The target is a DUF3224 domain-containing protein from Bacillales, possibly a single domain of it.

Target sequence: MTNSMQVKANFKLTKANEVIFSEIEGGTKLTQGCFTMEYSGGLHGEGVLQELKCYLPDGSATVYGLERITGCIEGKSGSLVLVHDGRYENGELTSHRKVMNGSGTGEWTGIFGEINFESGSADQFTITFDYYIE

Starting design, a 92-residue minibinder: MLRLRLRVARRIFRRLLERARSPRARRAIRRYEREFVRYLRRNDGNPDFDVDMFEYFLNFYFGRALARFPDRELRRELIRYVDAALRRLRRQ

In silico complex, binder last:
Amino acid sequence: MTNSMQVKANFKLTKANEVIFSEIEGGTKLTQGCFTMEYSGGLHGEGVLQELKCYLPDGSATVYGLERITGCIEGKSGSLVLVHDGRYENGELTSHRKVMNGSGTGEWTGIFGEINFESGSADQFTITFDYYIE
Amino acid sequence: MLRLRLRVARRIFRRLLERARSPRARRAIRRYEREFVRYLRRNDGNPDFDVDMFEYFLNFYFGRALARFPDRELRRELIRYVDAALRRLRRQ
């Protein structure tokens, strides 16, 4: 039976770097971002993210990424990979982040889950992680 | 390091205020500037807060302020201005 669980957590960036790897003058700009995160709350641990963006000239972008989280949820430890699919617009990031099937390790083996993330102020990045472990 | 970062931030937000057309837009831009300045002061002396982190968060607050400019050509101009300012910062 599916017993969906939900935890709330906060994260902060501990490293952020974004570089252009391809650009057409007057057109689109492709970037690669490298980020590390520290999670606290119902999920605590660390994240490492590689992110690709395609910016339009008006500053909006499509966003894709892979994030490995290593940490603890309610006394269970493990790692997993999130696939990020998002959009950056008007200074706000929204993204859907889904656990890649088969990526769970340790006590998270068989984990499924997702996050729907909307950025807020720079001081508060909050998530609700909906998950279950088979 | 804080002095230089504040100078860059204030210069960028001053340019935005010069181009803003309404009191409502100017108030929002001043609020984003204050929030960013507060964030910079909070991170003064933080070894993890390097030039890459500064640029990322500058662009975060700049991006929100940019939403106050509906003209696409003006947005592109302001983006080019900020990119040039950040390139100059890295050379120092």
């Amino acid at each position: 039976m599916t017993n969906s669980m939900q935890v709330k957590a906060n994260f902060k960036l501990t490293k952020a770097n974004e570089v252009i790897f391809s650009e057409i003058e007057g057109g689109t700009k492709l970037t690669q971002g490298c980020f590390t995160m520290e999670y606290s709350g119902g999920l605590h641990g660390e994240g490492v993210l590689q992110e690709l963006k395609c910016y339009l000239p008006d500053g909006s972008a499509t966003v894709y990424g892979l994030e490995r989280i290593t940490g603890c949820i309610e006394g269970k430890s493990g790692s997993l990979v999130l696939v990020h699919d998002g959009r950056y617009e008007n200074g706000e990031l929204t993204s859907h982040r889904k656990v890649m099937n088969g990526s769970g390790t340790g006590e998270w083996t068989g984990i499924f889950g997702e996050i729907n993330f909307e950025s807020g102020s720079a001081d508060q990045f909050t998530i609700t992680f909906d998950y279950y472990i088979e | 390091m804080l002095r230089l970062r504040l100078r860059v931030a204030r210069r960028i937000f001053r340019r935005l205020l010069e181009r803003a057309r309404s009191p409502r837009a100017r108030r929002a831009i001043r609020r984003y500037e204050r929030e960013f300045v507060r964030y910079l002061r909070r991170n003064d002396g933080n070894p993890d807060f390097d030039v890459d982190m500064f640029e990322y968060f500058l662009n975060f607050y700049f991006g929100r302020a940019l939403a106050r400019f509906p003209d696409r050509e003006l947005r592109r101009e302001l983006i080019r201005y900020v990119d040039a300012a950040l390139r100059r910062l890295r050379r120092q």

The binder's third helix lies across the target, with Met53, Tyr56 and Phe57 against a largely hydrophobic patch formed by target Leu13, Ala16, Phe35 and Phe125. The second helix reaches target Asp123, and the fourth meets target Pro57 and Lys29. All structures here are computed, and every effect on binding is a judgment drawn from a predicted interface, not a measurement. The starting design is the first lead.

## Design 1

Problem: What happens with D48A, M53L and I79A?

Solution: The design ranks far worse, with no reliable pose. Binder Met53 had lain along the target strand from Leu13 to Ala16, where branched leucine may fit less well than flexible methionine. Binder Asp48 and Ile79 only grazed the target, but cannot be cleared of blame.

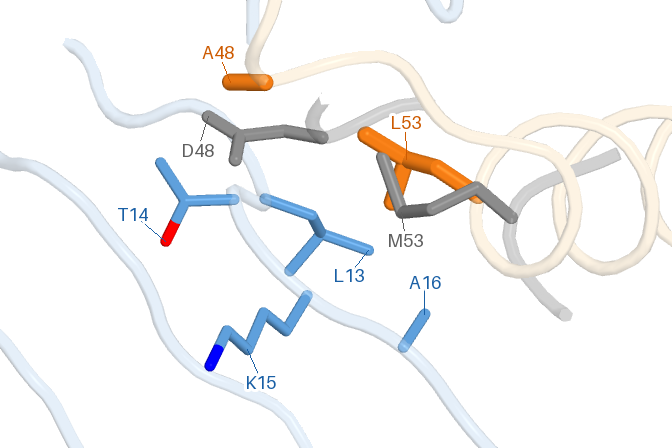
M53L and D48A by target Leu13 to Ala16, with old side chains gray, new ones orange and target residues blue. In every panel, a dashed line is a polar contact in that particular model; the text goes by what most predictions agree on, which may be fewer bonds.

## Design 2

Problem: How do Y39P, D52V and D83F fare?

Solution: They are predicted to be strongly deleterious, and the pose is uncertain. They remove the binder's tyrosine packing on target Asp123, hydrogen bond to target Asn17 and salt bridge to target Lys29. Proline may also distort the second helix.

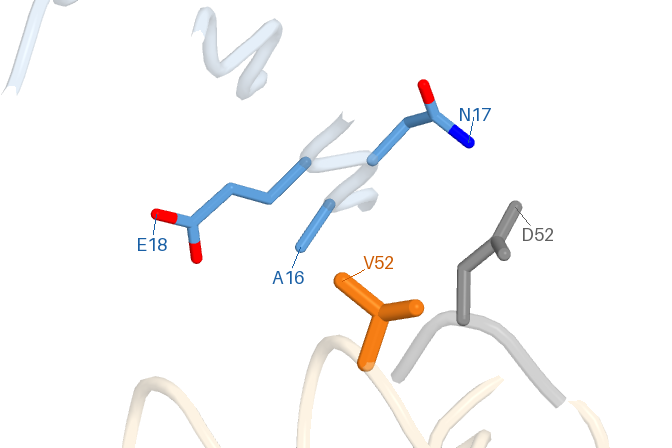
D52V beside target Ala16, Asn17 and Glu18.

## Design 3

Problem: What follows from F57M, G63L and R64E in the third helix?

Solution: The set is predicted to be neutral, so the lead stays. Binder Met57 gives up phenylalanine's packing on target Leu13 and Phe125. Binder Leu63 now packs against target Tyr88, and Glu64 trades a hydrogen bond to target Gly120 for a backbone bond with Tyr88. Gains and losses may cancel.

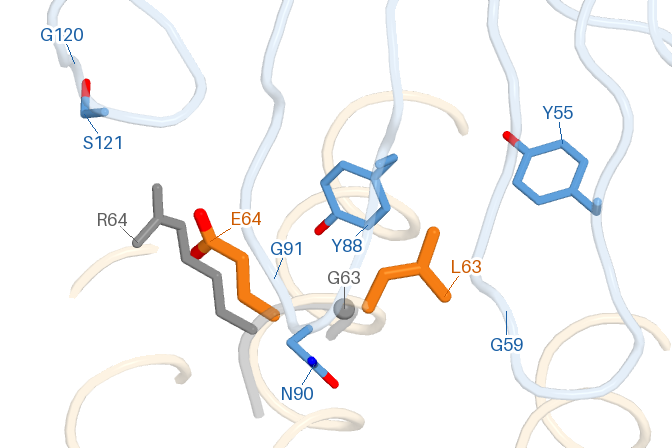
R64E and G63L near target Tyr88, Gly91 and Gly120.

## Design 4

Problem: What do R42E, D48A and L66V do?

Solution: This design ranks worse. Binder Arg42 formed a salt bridge with target Asp123, whereas glutamate puts like charges together, a plausible cause. The other mutations alter only glancing contacts.

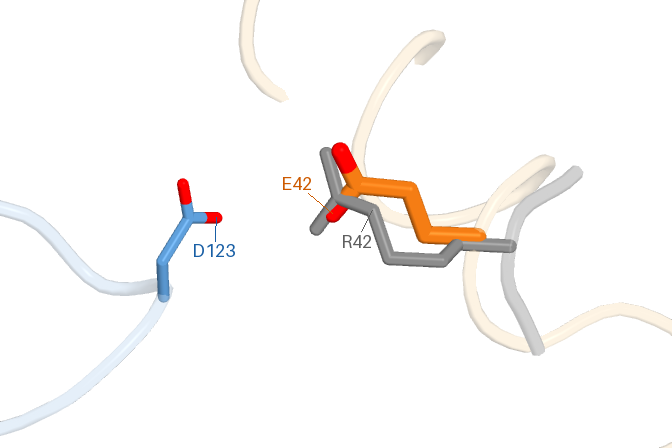
R42E beside target Asp123.

## Design 5

Problem: How do D52N, R64K and R76A compare with the current lead?

Solution: They are predicted to be beneficial, and all are carried forward. Binder Lys64 leaves arginine's contacts with target Gly91 and Gly120 to form a salt bridge with target Glu92, which may explain the gain. Binder Asn52 packs on target Asn17 without the former hydrogen bond, and Ala76 only brushes target Pro57.

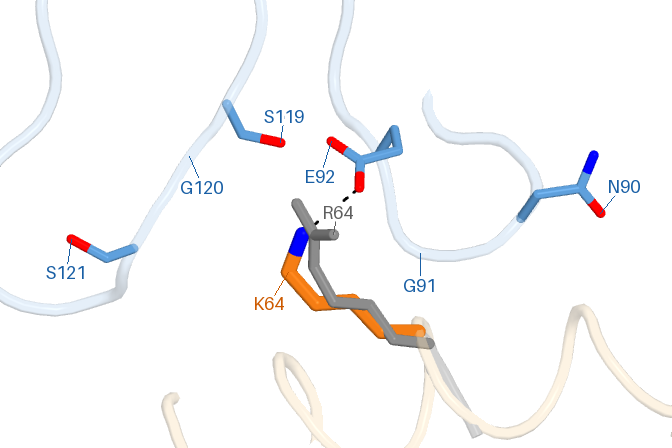
R64K near target Gly91, Glu92 and Gly120.

## Design 6

Problem: What is the effect of Y56V, F69I and I79V?

Solution: The result ranks worse than the current lead. Binder Val56 keeps target Ala16 and Phe35 but loses tyrosine's reach to Leu13, and Val79 draws back from target Asp58. Binder loop position 69 has no steady target contact either way. Elsewhere, binder Tyr61 loses its hydrogen bond to target Ala122.

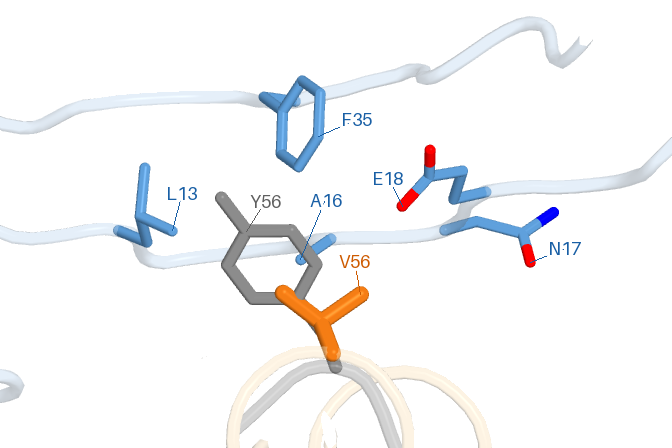
Y56V among target Leu13, Ala16 and Phe35.

## Design 7

Problem: Where do Y56I, A67Y and A76G leave the design?

Solution: It ranks far worse. Binder Ile56 retains only target Phe35, while Tyr67 packs on target Asn90 as alanine did. Glycine at 76 may loosen the fourth helix. Binder Tyr39 also loses target Ala122 and Asp123, suggesting a wider shift.

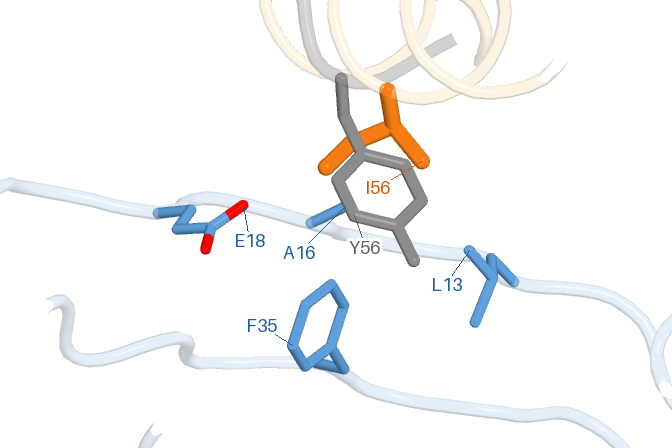
Y56I among target Leu13, Ala16 and Phe35.

## Design 8

Problem: What comes of F57Y, L66I and D83F?

Solution: A strongly deleterious effect is predicted. Binder Tyr57 only skims target Leu13 and Phe125, perhaps because its hydroxyl suits that nonpolar patch poorly. Binder Phe83 exchanges the salt bridge with target Lys29 for packing on Ile20, and Ile66 loses a faint contact with target Asp58.

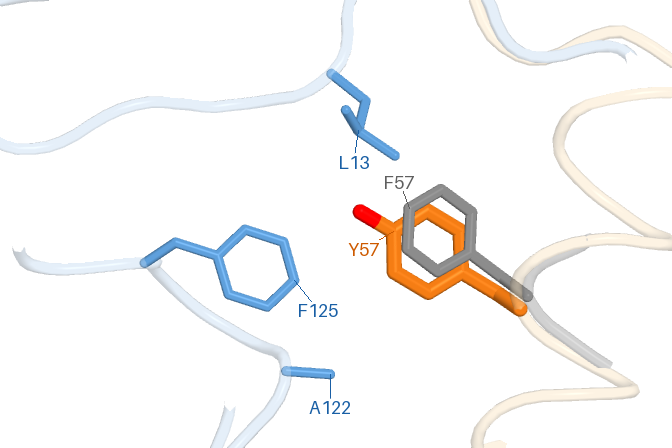
F57Y near target Leu13, Ala122 and Phe125.

## Design 9

Problem: How does the combination Y56V, G63L and I79V rank?

Solution: It ranks better and becomes the current lead. Binder Leu63 packs against target Gly59 and Tyr88, filling space that glycine left open. Binder Val56 sits on target Ala16, Asn17 and Phe35. Val79 again eases off target Asp58, which gains a salt bridge from binder Arg75. Design 6 shared both valines, so the difference lies in adding Leu63, keeping Phe69, or both.

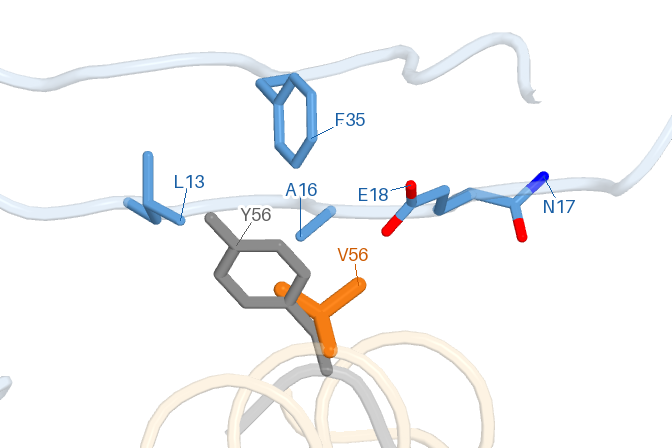
Y56V beside target Ala16, Asn17 and Phe35.

## Design 10

Problem: What results from F57I, A67G and R72Y?

Solution: The mutations are predicted to be beneficial and join the lead. Each gives something up: binder Ile57 keeps target Ala122 but loses Leu13, Gly67 nearly leaves target Asn90, and Tyr72 replaces a salt bridge to target Asp58 with packing. Smaller side chains may let the third helix settle, since binder Met53 gains a backbone hydrogen bond with target Ala16, and Asp48 packs on target Lys15.

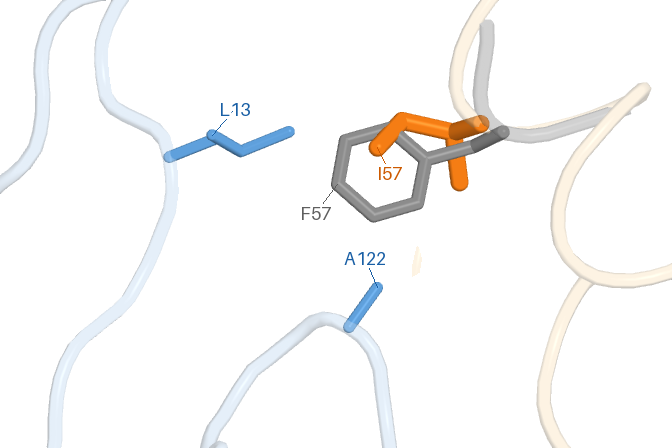
F57I near target Leu13 and Ala122.

## Design 11

Problem: What happens with R38Y, A76N and D83E?

Solution: The design ranks far worse. None of the new side chains holds a steady target contact. Binder Ala76 had packed on target Pro57, which offers little to a polar amide. Glu83 keeps its charge yet loses target Lys29, suggesting that length matters or that the helix has moved.

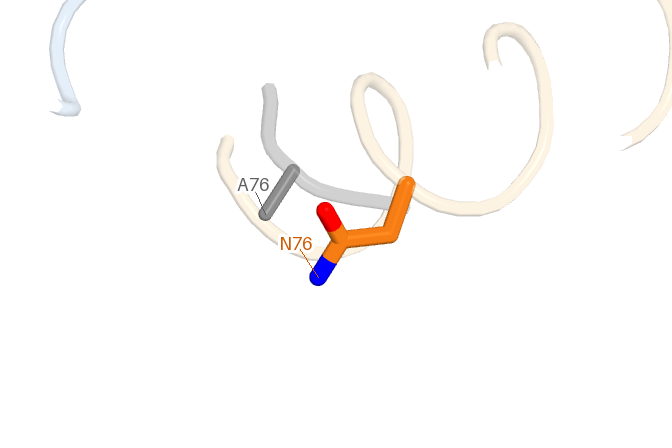
A76N, with the old binder laid onto the new pose and no target residue close enough to draw.

## Design 12

Problem: How do N52F, Y61F and Y72R fare?

Solution: They are predicted to be deleterious. Binder Phe52 still packs on target Asn17, and Arg72 regains the salt bridge to target Asp58. Phe61, however, lacks the hydroxyl that bonded to the backbone of target Ala122, and binder Arg42 loses target Asp123. These losses may outweigh the regained bridge.

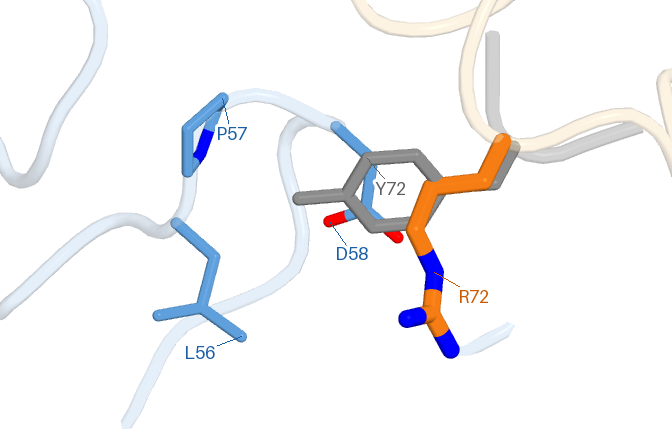
Y72R near target Leu56, Pro57 and Asp58.

## Design 13

Problem: What do Y39N, L63F and R75T bring?

Solution: The ranking is far worse. Binder Asn39 hydrogen-bonds to target Asp123 but lacks tyrosine's packing there and on Ala122. Bulkier Phe63 shifts from target Tyr88 to Tyr55, and uncharged Thr75 cannot keep the salt bridge to target Asp58. Any of these could contribute.

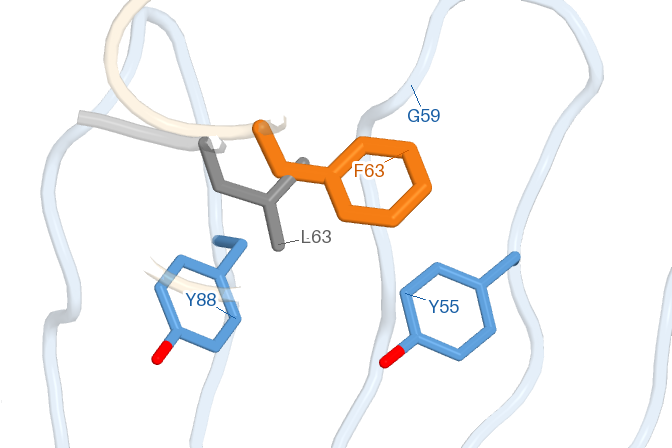
L63F among target Tyr55, Gly59 and Tyr88.

## Design 14

Problem: What is predicted for E35D, V56T and F60L?

Solution: The effect is neutral, and the current lead stands. More polar binder Thr56 keeps only target Ala16, while Leu60 trades target Gly120 and Phe125 for Tyr88. Binder position 35 makes no steady contact. A new hydrogen bond from binder Tyr61 to target Asp123 may compensate.

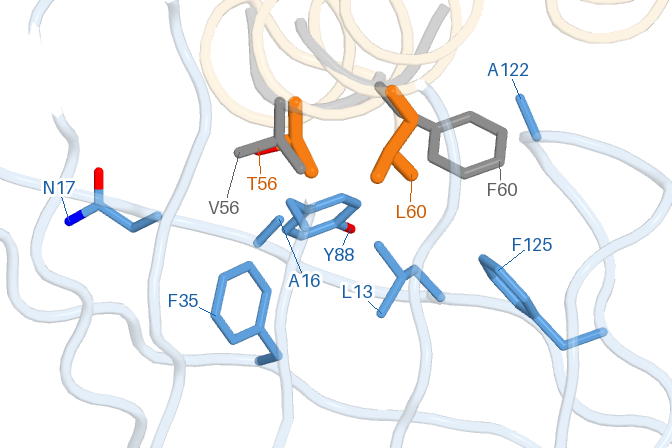
F60L and V56T near target Ala16, Phe35, Tyr88 and Phe125.

## Design 15

Problem: How does the design respond to R42K, N52H and Y61R?

Solution: It ranks about the same and is not adopted. Binder His52 adds a hydrogen bond to target Asn17, but Lys42 loses target Asp123 and Arg61 only grazes target Ala122. The contacts do not fully explain this tolerance, which suggests that neither lost interaction is indispensable.

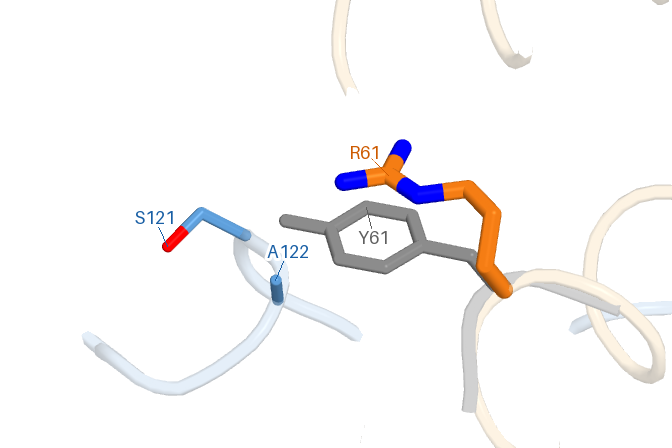
Y61R beside target Ser121 and Ala122.

## Design 16

Problem: What is the outcome of V56W, L63V and A76W?

Solution: They are predicted to be strongly deleterious. Binder Trp56 extends to target Leu13 and Lys53, Trp76 adds target Gly26, and shorter Val63 shifts from target Gly59 toward Asn90 and Gly91. The large rings may displace the binder, whose Arg42 and Asp48 lose their target partners.

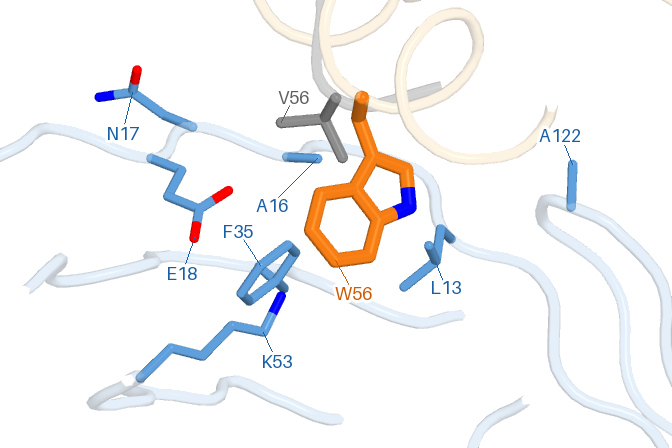
V56W among target Leu13, Ala16, Phe35 and Lys53.

## What the target wants

Design 10 is the best overall, ranking far better than the start with a confidently predicted interface. It carries D52N, Y56V, F57I, G63L, R64K, A67G, R72Y, A76A's alanine aside, and I79V, with R76A completing the set.

Final design: MLRLRLRVARRIFRRLLERARSPRARRAIRRYEREFVRYLRRNDGNPDFDVNMFEVILNFYFLKALGRFPDYELRAELVRYVDAALRRLRRQ

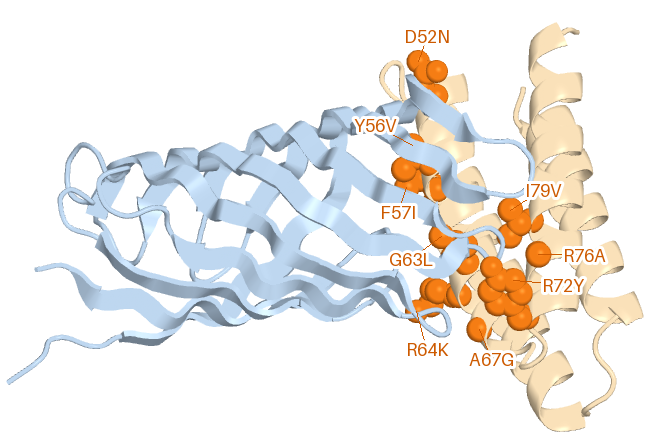
The final complex, with the target pale blue, the binder pale orange and side chains that differ from the start as orange spheres.

Because mutations came in groups, preferences at single positions are inferences. The predictions favor a hydrophobic face on the binder's third helix: Met53 along target Leu13 to Ala16, compact Val56 on target Phe35, Ile57 and Phe60 around target Ala122, and Leu63 against target Tyr88. Tyr61 adds a hydrogen bond, though it appears replaceable.

At the edges, they favor binder Tyr39 and Arg42 by target Asp123, Tyr72 and Arg75 on target Asp58, small Ala76 on target Pro57, and Asp83 paired with target Lys29. They disfavor a negative charge facing target Asp123, tryptophan at binder position 56 or 76, and replacing binder Tyr39 or Asp83, which always accompanied a large predicted loss.